# Fitting a minibinder around a proline-bearing loop

A proline flanked by phenylalanines, in a loop at the end of the target chain, gives this binding site its character. The target is a gliding motility-associated C-terminal domain-containing protein from Flavobacteriaceae, possibly a single domain of it, and the binder is a helical design of 68 residues. All structures were computer models, and every effect on binding was predicted from them rather than measured.

Target sequence: MKSFKNYISFLILFTAMVSFMSCEDDNNDQEEQVFDCCGNTSLDNLDVNNLDESLGEIVPHEVITVNGDAINDRFFPTNIQFYPNNQVTIFNSNDEIVFSETGYGQNGVIFPDNPNSTSLPEGTYRYIIVVENEQTYVNNGFFCLIKPYNIDDLPEYEGQFTTCVAASQFDPFLL

Starting binder sequence: NEKIRKRRERVTEAYRMILQKAIENGRSREDLLRIRFSLGEFIDKFKKRGEDVSELEEIYQEFEELLQ

Predicted complex (target, then binder):
């Protein structure tokens, strides 16, 4: 039977339980979640792997260094330029869309727009790559955005990105 | 100390390989200017820490030649 009081009491109890559990789980996990990109396969089950690879496999990167030095400055999945019927959507660490464009890798469409003066915060970003060919291809994953500018920044990143796939393995800031 | 020396050696190898790829594949003038500027910042910081930057300065000069 539908008692209005019963629904209200159930919702209040549920809300209190969720709040209590969130407070107890909070402190240790959040700092470890700031950079969670290298070898993170947690989204692989969302992929639709039916790309016609005659033009090459699309290989996303797991780290970009947005610091204006022309080395790993942009998210540029290997071979994506050969699949112009695409859409790339990028989410920040708060799961907000910060980029969503078609024709990625065409006509200057690439994230970020200006790696010299971006205000984008460092952190783990999520991407979705959709390619429409004869079938729909979907690739999901994460990349880390970091902004190291000189040797003084290197201790902040020490060892965190050595296993990440990057466009250039000879980036002085990924060493 | 040993940490800074190892870091300088790794950065030197990184820029040597970046230079090699720039020679082999070409890079835009804008990209070369950005790479050279970043390399210059490393040289200045390593000098201030007492590191031998002679190899980095040689690499810097090679980027200068590409920019001619």
């Amino acid at each position: 039977m539908k008692s209005f009081k019963n629904y209200i009491s159930f919702l209040i109890l549920f809300t209190a339980m969720v709040s209590f559990m969130s407070c107890e789980d909070d402190n240790n996990d959040q700092e470890e979640q700031v950079f969670d990109c290298c070898g993170n396969t947690s989204l692989d089950n969302l992929d639709v792997n039916n790309l016609d690879e005659s033009l090459g496999e699309i290989v996303p990167h797991e780290v970009i260094t947005v610091n204006g030095d022309a080395i790993n400055d942009r998210f540029f999945p290997t071979n994506i330029q050969f699949y112009p019927n695409n859409q790339v959507t990028i989410f920040n660490s708060n799961d907000e869309i910060v980029f969503s464009e078609t024709g990625y890798g065409q006509n200057g469409v690439i994230f970020p727009d200006n790696p010299n003066s971006t205000s984008l915060p460092e952190g783990t970003y999520r991407y979705i790559i959709v390619v429409e060919n004869e079938q729909t291809y979907v690739n999901n994953g994460f990349f880390c955005l970091i902004k190291p500018y000189n040797i003084d920044d290197l201790p902040e990143y020490e060892g965190q990105f050595t296993t990440c796939v990057a466009a250039s393995q000879f980036d002085p800031f990924l060493l | 100390n040993e940490k800074i020396r190892k870091r300088r050696e790794r950065v030197t190898e990184a820029y040597r390989m970046i230079l090699q790829k720039a020679i082999e594949n070409g890079r835009s003038r804008e990209d070369l200017l950005r790479i050279r500027f970043s390399l210059g910042e490393f040289i200045d910081k390593f000098k201030k820490r007492g590191e031998d930057v002679s190899e980095l300065e040689e690499i810097y000069q090679e980027f200068e030649e590409l920019l001619q």

In the starting model, the binder's first helix lay along that loop, with Val11, Ala14 and Tyr15 gathered around the target's Pro172. Its second helix reached from the target's Asp69–Ile71 loop to a short helix bearing Ile151 and Asp152. Each trial applied one or more swaps to the reference, the best design up to that point.

## The Asp152 and Phe170 flanks

Trial 1 made K45F in the binder's second helix, and the result was a large predicted loss. Lys45 had rested against the target's Asn150 and Ile151 and formed a salt bridge with Asp152. Phenylalanine replaced a flexible, charged chain with a rigid ring, which may have been hard to accommodate along this partly polar edge. No reliable bound arrangement emerged to test that explanation, and the reference kept Lys45.

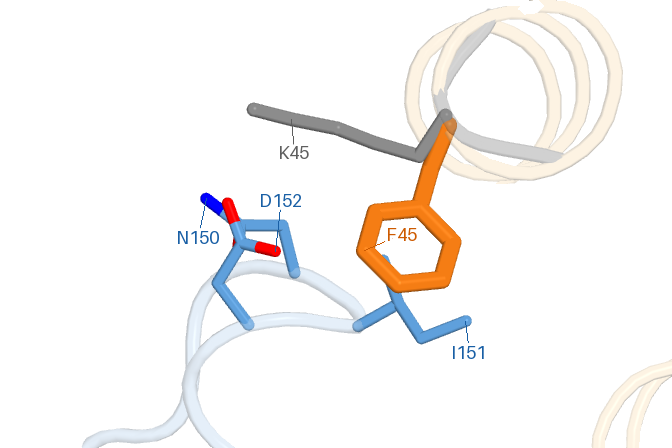
K45F laid onto the earlier design's pose near Asn150, Ile151 and Asp152, with the old side chain in gray, the new one in orange and target residues in blue. Each close-up shows one of several predicted models, with close polar atoms joined by dashes; some don't hold up in repeat predictions, and the text doesn't count them.

Trial 2, K21I in the first helix, was predicted to improve binding. Lys21 had leaned on the target's Phe170, whereas Ile21 made no consistent contact. The additions came elsewhere in the binder: Ala14 met Phe170, Tyr15 met Ile71, and Arg34 formed a hydrogen bond with Asn116. The swap may have let the helices settle differently, since the new side chain's own contacts did not explain the gain. This design became the reference.

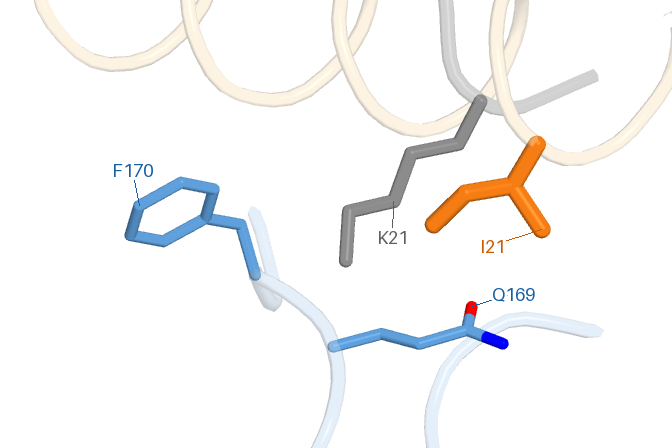
K21I beside the target's Gln169 and Phe170.

Trial 3 placed I21Q at the same position and left predicted binding essentially unchanged. Where isoleucine had lacked a regular partner, glutamine only grazed the target's Ser168 and Phe170. A polar amide served about as well as a branched hydrocarbon, suggesting that shedding lysine mattered more than adding a hydrophobic group. Ile21 stayed.

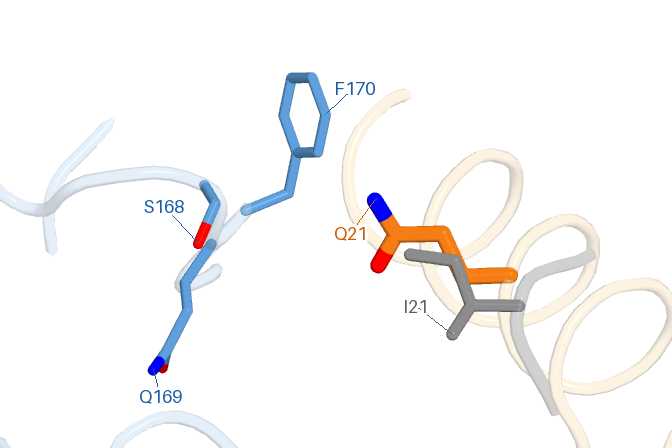
I21Q near the target's Ser168, Gln169 and Phe170.

Trial 4 combined I21K, K45H, E51Q and S54T, which together were predicted to destabilize the complex. His45 still touched the target's Ile151, but it lost Asn150 and exchanged the salt bridge with Asp152 for a hydrogen bond. The restored Lys21 found no lasting partner, although the binder's Ile18 picked up Pro172. Position 51, in a loop, and position 54, in the third helix, had no stable target contact before or after. Undoing K21I could have accounted for the loss, with or without a contribution from histidine. None of these swaps was kept.

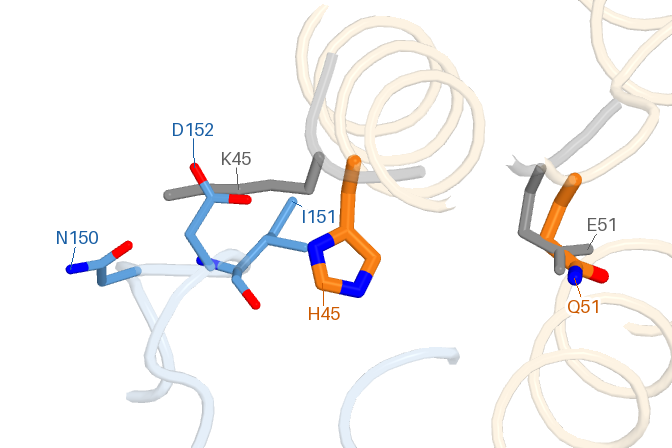
K45H and E51Q, shown with the target's Asn150, Ile151 and Asp152.

## The first helix along Pro172

In trial 5, V11Q was predicted to impair binding. The binder's Val11 had sat against Pro172, and Gln11 kept that contact while adding a hydrogen bond to the proline's backbone. Elsewhere, the binder's Arg7 came against Leu175, Ser38 met Asp69, and Lys45 traded its packing against Asn150 for a hydrogen bond. These additions did not amount to a better design. A compact nonpolar group probably suited the proline ring better than an amide, which must give up water to enter an interface. Val11 was retained.

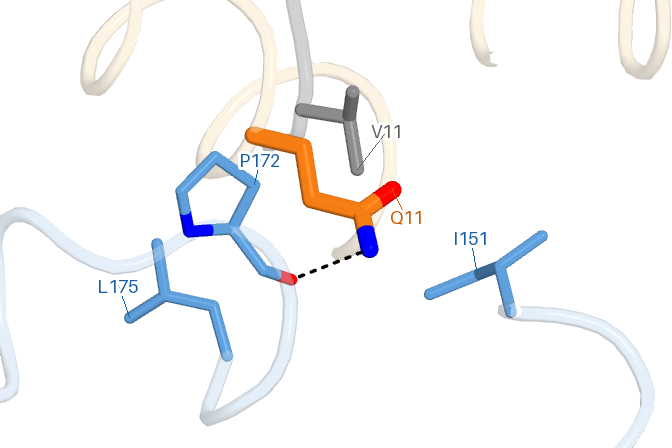
V11Q among the target's Ile151, Pro172 and Leu175.

A14G, one helical turn along, brought a predicted loss in trial 6. The methyl group of the binder's Ala14 had nestled against Phe170 and Pro172, but Gly14 merely brushed Phe170 and Leu175. The binder's Lys45 also slipped away from Asn150. Removing the methyl plausibly left a gap between the two rings, and glycine's flexibility may have weakened the helix as well. The reference kept alanine.

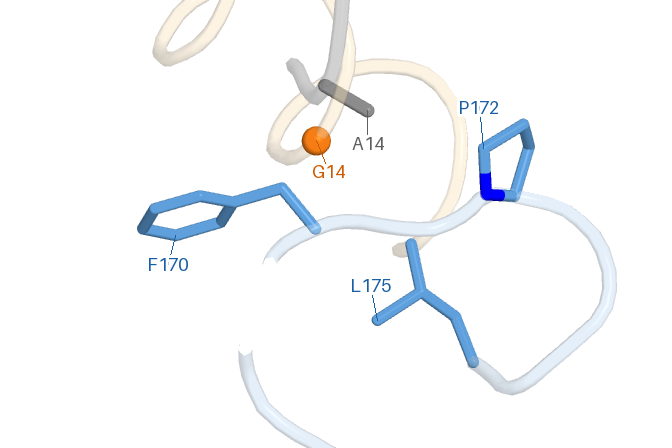
A14G facing the target's Phe170, Pro172 and Leu175.

Trial 7 introduced K3N near the start of the first helix, with no appreciable change in predicted binding. Lys3 had made only a glancing contact with the target's Glu158, and the shorter, neutral Asn3 had no regular contact. Opposite charges at the fringe of the site apparently contributed little, perhaps because water screened them. The swap was not carried forward.

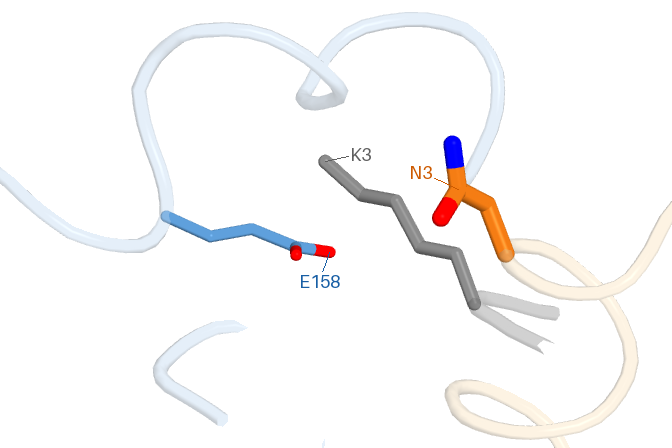
K3N and the target's Glu158.

For trial 8, K3V, R10D, A14F and R34H went in together, giving a large predicted loss. In the reference, the binder's Lys3 had skimmed Glu158, Arg10 had lain against Leu175, and Ala14 had met Phe170 and Pro172. Arg34, on the second helix, had touched Asp69 and Ala70 and hydrogen-bonded to Asn116. The variant could not be placed on the target with confidence. Phenylalanine may have overfilled alanine's space, and losing both arginines while adding aspartate may have been unfavorable beside an acidic target. The causes could not be separated, and the whole set was dropped.

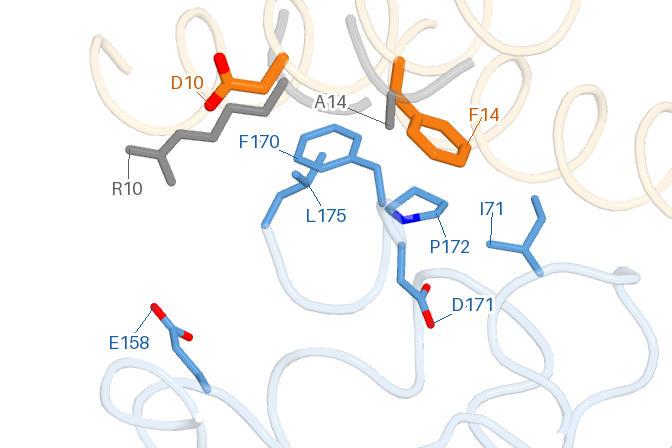
A14F and R10D, with the target's Ile71, Glu158, Phe170, Asp171, Pro172 and Leu175.

## Ile71 and the target's chain end

Trial 9 made I35W in the second helix and was predicted to destabilize the complex severely. The binder's Ile35 had formed a hydrophobic contact with the target's Ile71. Tryptophan is also largely nonpolar, but its broad double ring probably needed more room than this spot offered. That remained an inference, because modelling yielded no dependable pose. Ile35 stayed in place.

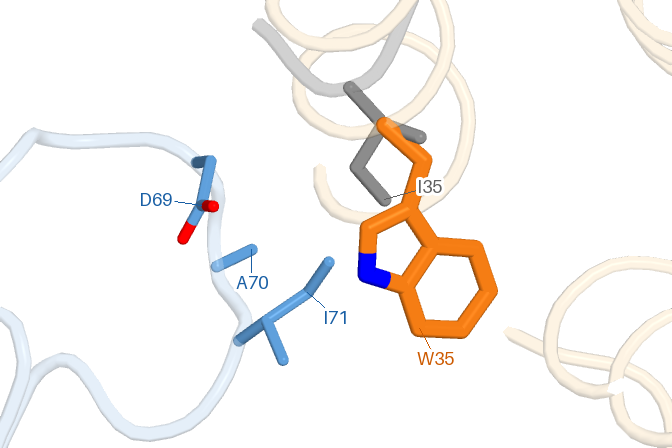
I35W at the target's Asp69, Ala70 and Ile71.

A predicted gain followed R10H in trial 10. On the first helix, Arg10 had contacted only the target's Leu175. His10 lay against Pro172, Leu174 and Leu175 and made hydrogen bonds to the backbone of Asp171 and Leu174, while the binder's Arg7 gained one to the backbone of Pro172. Histidine's compact ring offers both a flat face and hydrogen-bonding nitrogens, a combination that seemed to suit a loop presenting nonpolar side chains alongside exposed backbone. The new reference carried K21I and R10H.

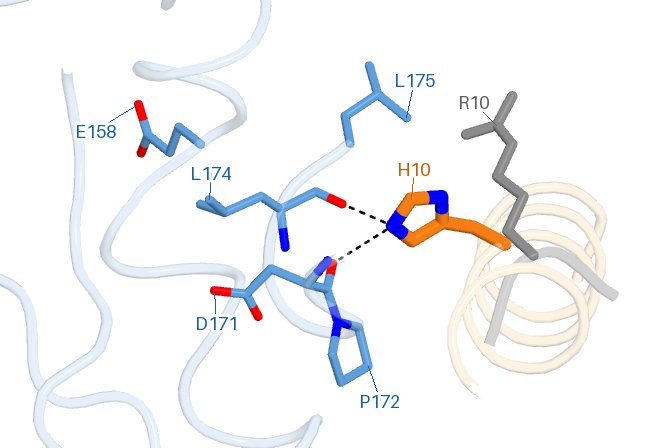
R10H with the target's Glu158, Asp171, Pro172, Leu174 and Leu175.

## The rim and the face of the second helix

Trial 11, R49L at the end of the second helix, made little difference to predicted binding. Arg49 had touched the target's Ile151 and formed a salt bridge with Asp152. Leu49 kept neither interaction, and the binder's Lys45 lost its contact with Asn150. The salt bridge thus appeared dispensable in this setting, perhaps because it was exposed to water or because Lys45 could still pair with Asp152. Arg49 remained in the reference.

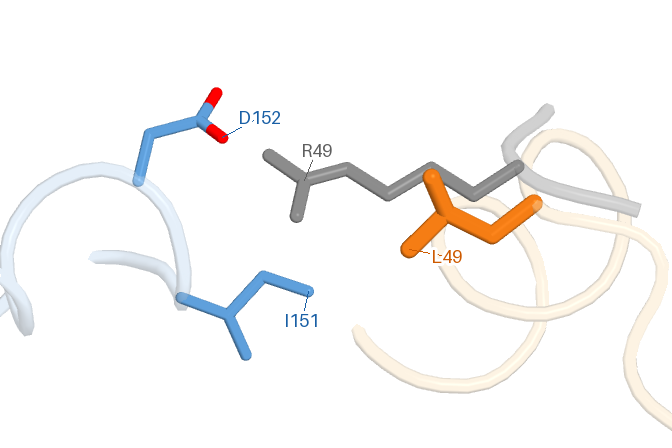
R49L beside the target's Ile151 and Asp152.

With M17V in trial 12, predicted binding held about level. Both methionine and valine at this first-helix position rested against the target's Phe170. The shorter side chain still reached the ring, so methionine's extra length seemed to add little. The swap was not adopted.

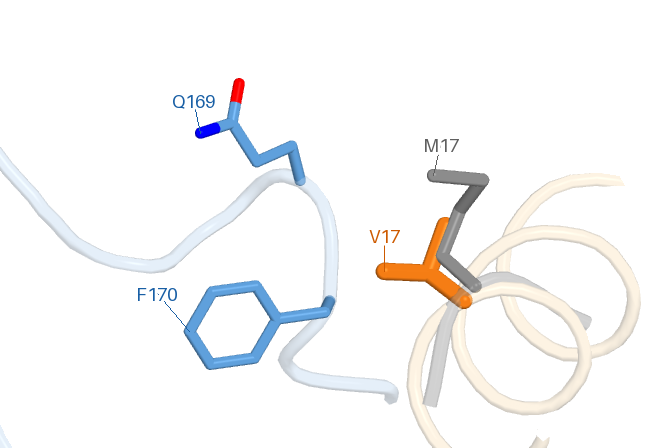
M17V next to the target's Gln169 and Phe170.

Trial 13 grouped I4A in the first helix with D31E, S38D and F42Y in the second, and was predicted to impair binding greatly. The binder's Ile4 had lightly touched Ile151, Asp31 had met Ala70, and Ser38 had grazed Asp69. Phe42 had been more deeply engaged, among Ile151, Pro172 and Phe173. No trustworthy pose was obtained for the variant. Tyrosine may have pushed a hydroxyl into a nonpolar cluster, and Asp38 may have repelled the target's Asp69, but neither swap was tested alone. The reference stood.

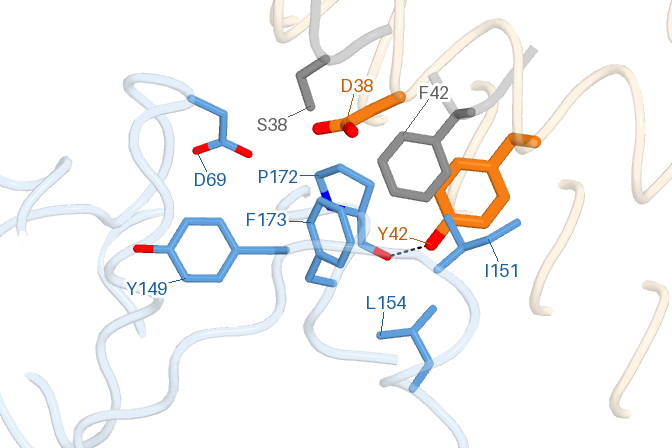
F42Y and S38D, with the target's Asp69, Tyr149, Ile151, Leu154, Pro172 and Phe173.

Trial 14 took D31E by itself and was neutral for predicted binding. Glu31 contacted the target's Ala70 just as Asp31 had, with the same charge on a slightly longer chain. This tolerance suggested that the previous loss came from the other swaps or from their combination. Asp31 was kept.

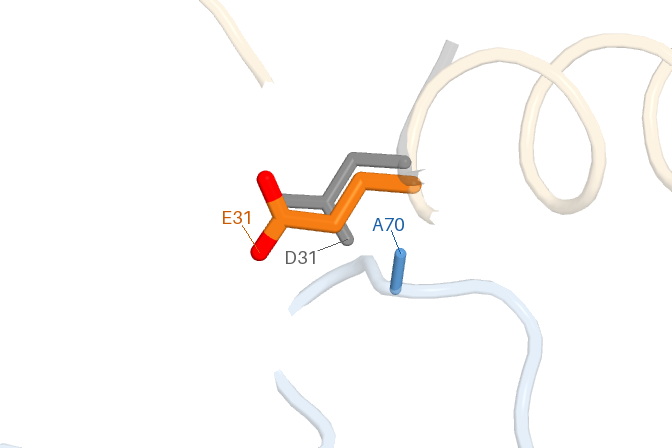
D31E against the target's Ala70.

Trial 15 joined M17G and I18L in the first helix with E41R and K45D in the second, and the set was predicted to stabilize the complex. Glu41 had had no consistent partner, but Arg41 lay along the target's Tyr149 and Asn150 and hydrogen-bonded to both the side chain and backbone of Tyr149. Asp45 kept Ile151 while giving up Asn150 and the salt bridge with Asp152. Gly17 retained only a faint contact with Phe170, whereas Leu18 spanned Ile71 and Phe170, where Ile18 had reached just Ile71.

Elsewhere in the binder, Ile21 now met Phe170, and Arg7 gained a salt bridge with Glu158 while losing its hydrogen bond to Pro172. His10 no longer rested against Leu174. The new contacts of Arg41 and Leu18 may have outweighed what was surrendered, though no individual swap could be credited. The result also showed that a positive charge at position 45 was not essential in this combination. All four swaps were carried forward.

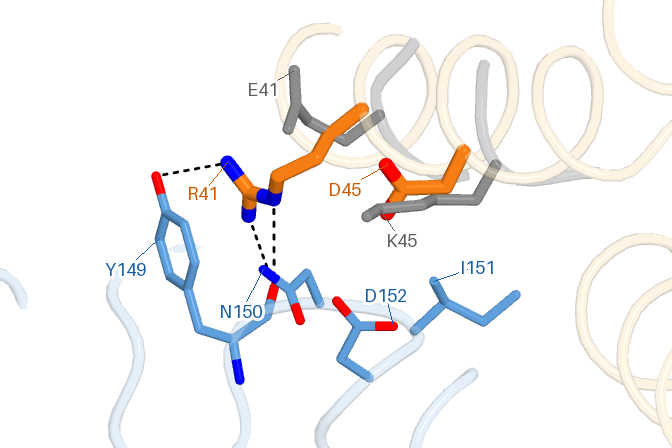
K45D and E41R along the target's Tyr149, Asn150, Ile151 and Asp152.

## The complex as a whole

The design from trial 15 was the best overall, differing from the start by R10H, M17G, I18L, K21I, E41R and K45D. Its predicted binding was far better than that of the starting design, and its interface was modelled with confidence.

Final binder sequence: NEKIRKRREHVTEAYRGLLQIAIENGRSREDLLRIRFSLGRFIDDFKKRGEDVSELEEIYQEFEELLQ

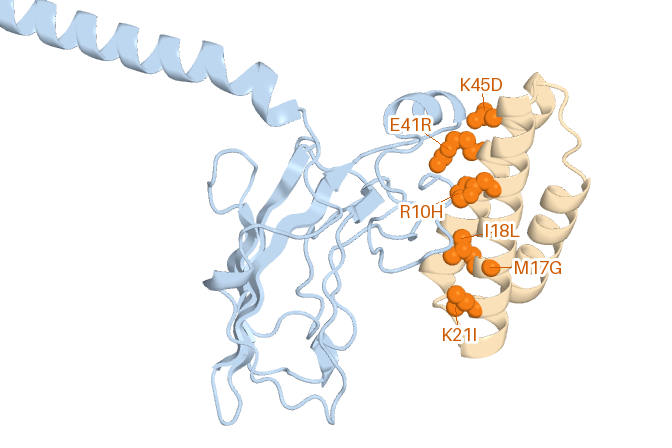
The whole final complex, with the target in pale blue, the binder in pale orange and side chains that differ from the start as orange spheres.

## What this target wants from a binder

The predictions favor a close, mostly nonpolar fit around the target's Phe170, Pro172 and Phe173. On the binder, that means compact valine at 11, alanine at 14 and histidine at 10, where a ring can also hydrogen-bond to the target's backbone. Tyr15 and Phe42 complete the modelled cluster around the proline. Toward Ile71, the favored designs use aliphatic side chains at 18 and 35.

Around this center, the best model uses the binder's arginines to reach polar partners: Arg7 for Glu158, Arg27 for the backbone of Ala70, Arg34 for Asn116 and Arg41 for Tyr149. Their separate contributions remain uncertain. Positions 3, 17, 31 and 49 tolerated the substitutions tried singly, and position 21 did better with either neutral residue than with lysine.

The predictions argue against phenylalanine at 45, tryptophan at 35, glutamine at 11 and glycine at 14. Phenylalanine at 14, aspartate at 10 or 38, histidine at 34 or 45 and tyrosine at 42 deserve caution, although they were seen only in combinations. Overall, the models favor side chains sized to their place, and an added hydrogen bond or salt bridge is not by itself a sign of better predicted binding.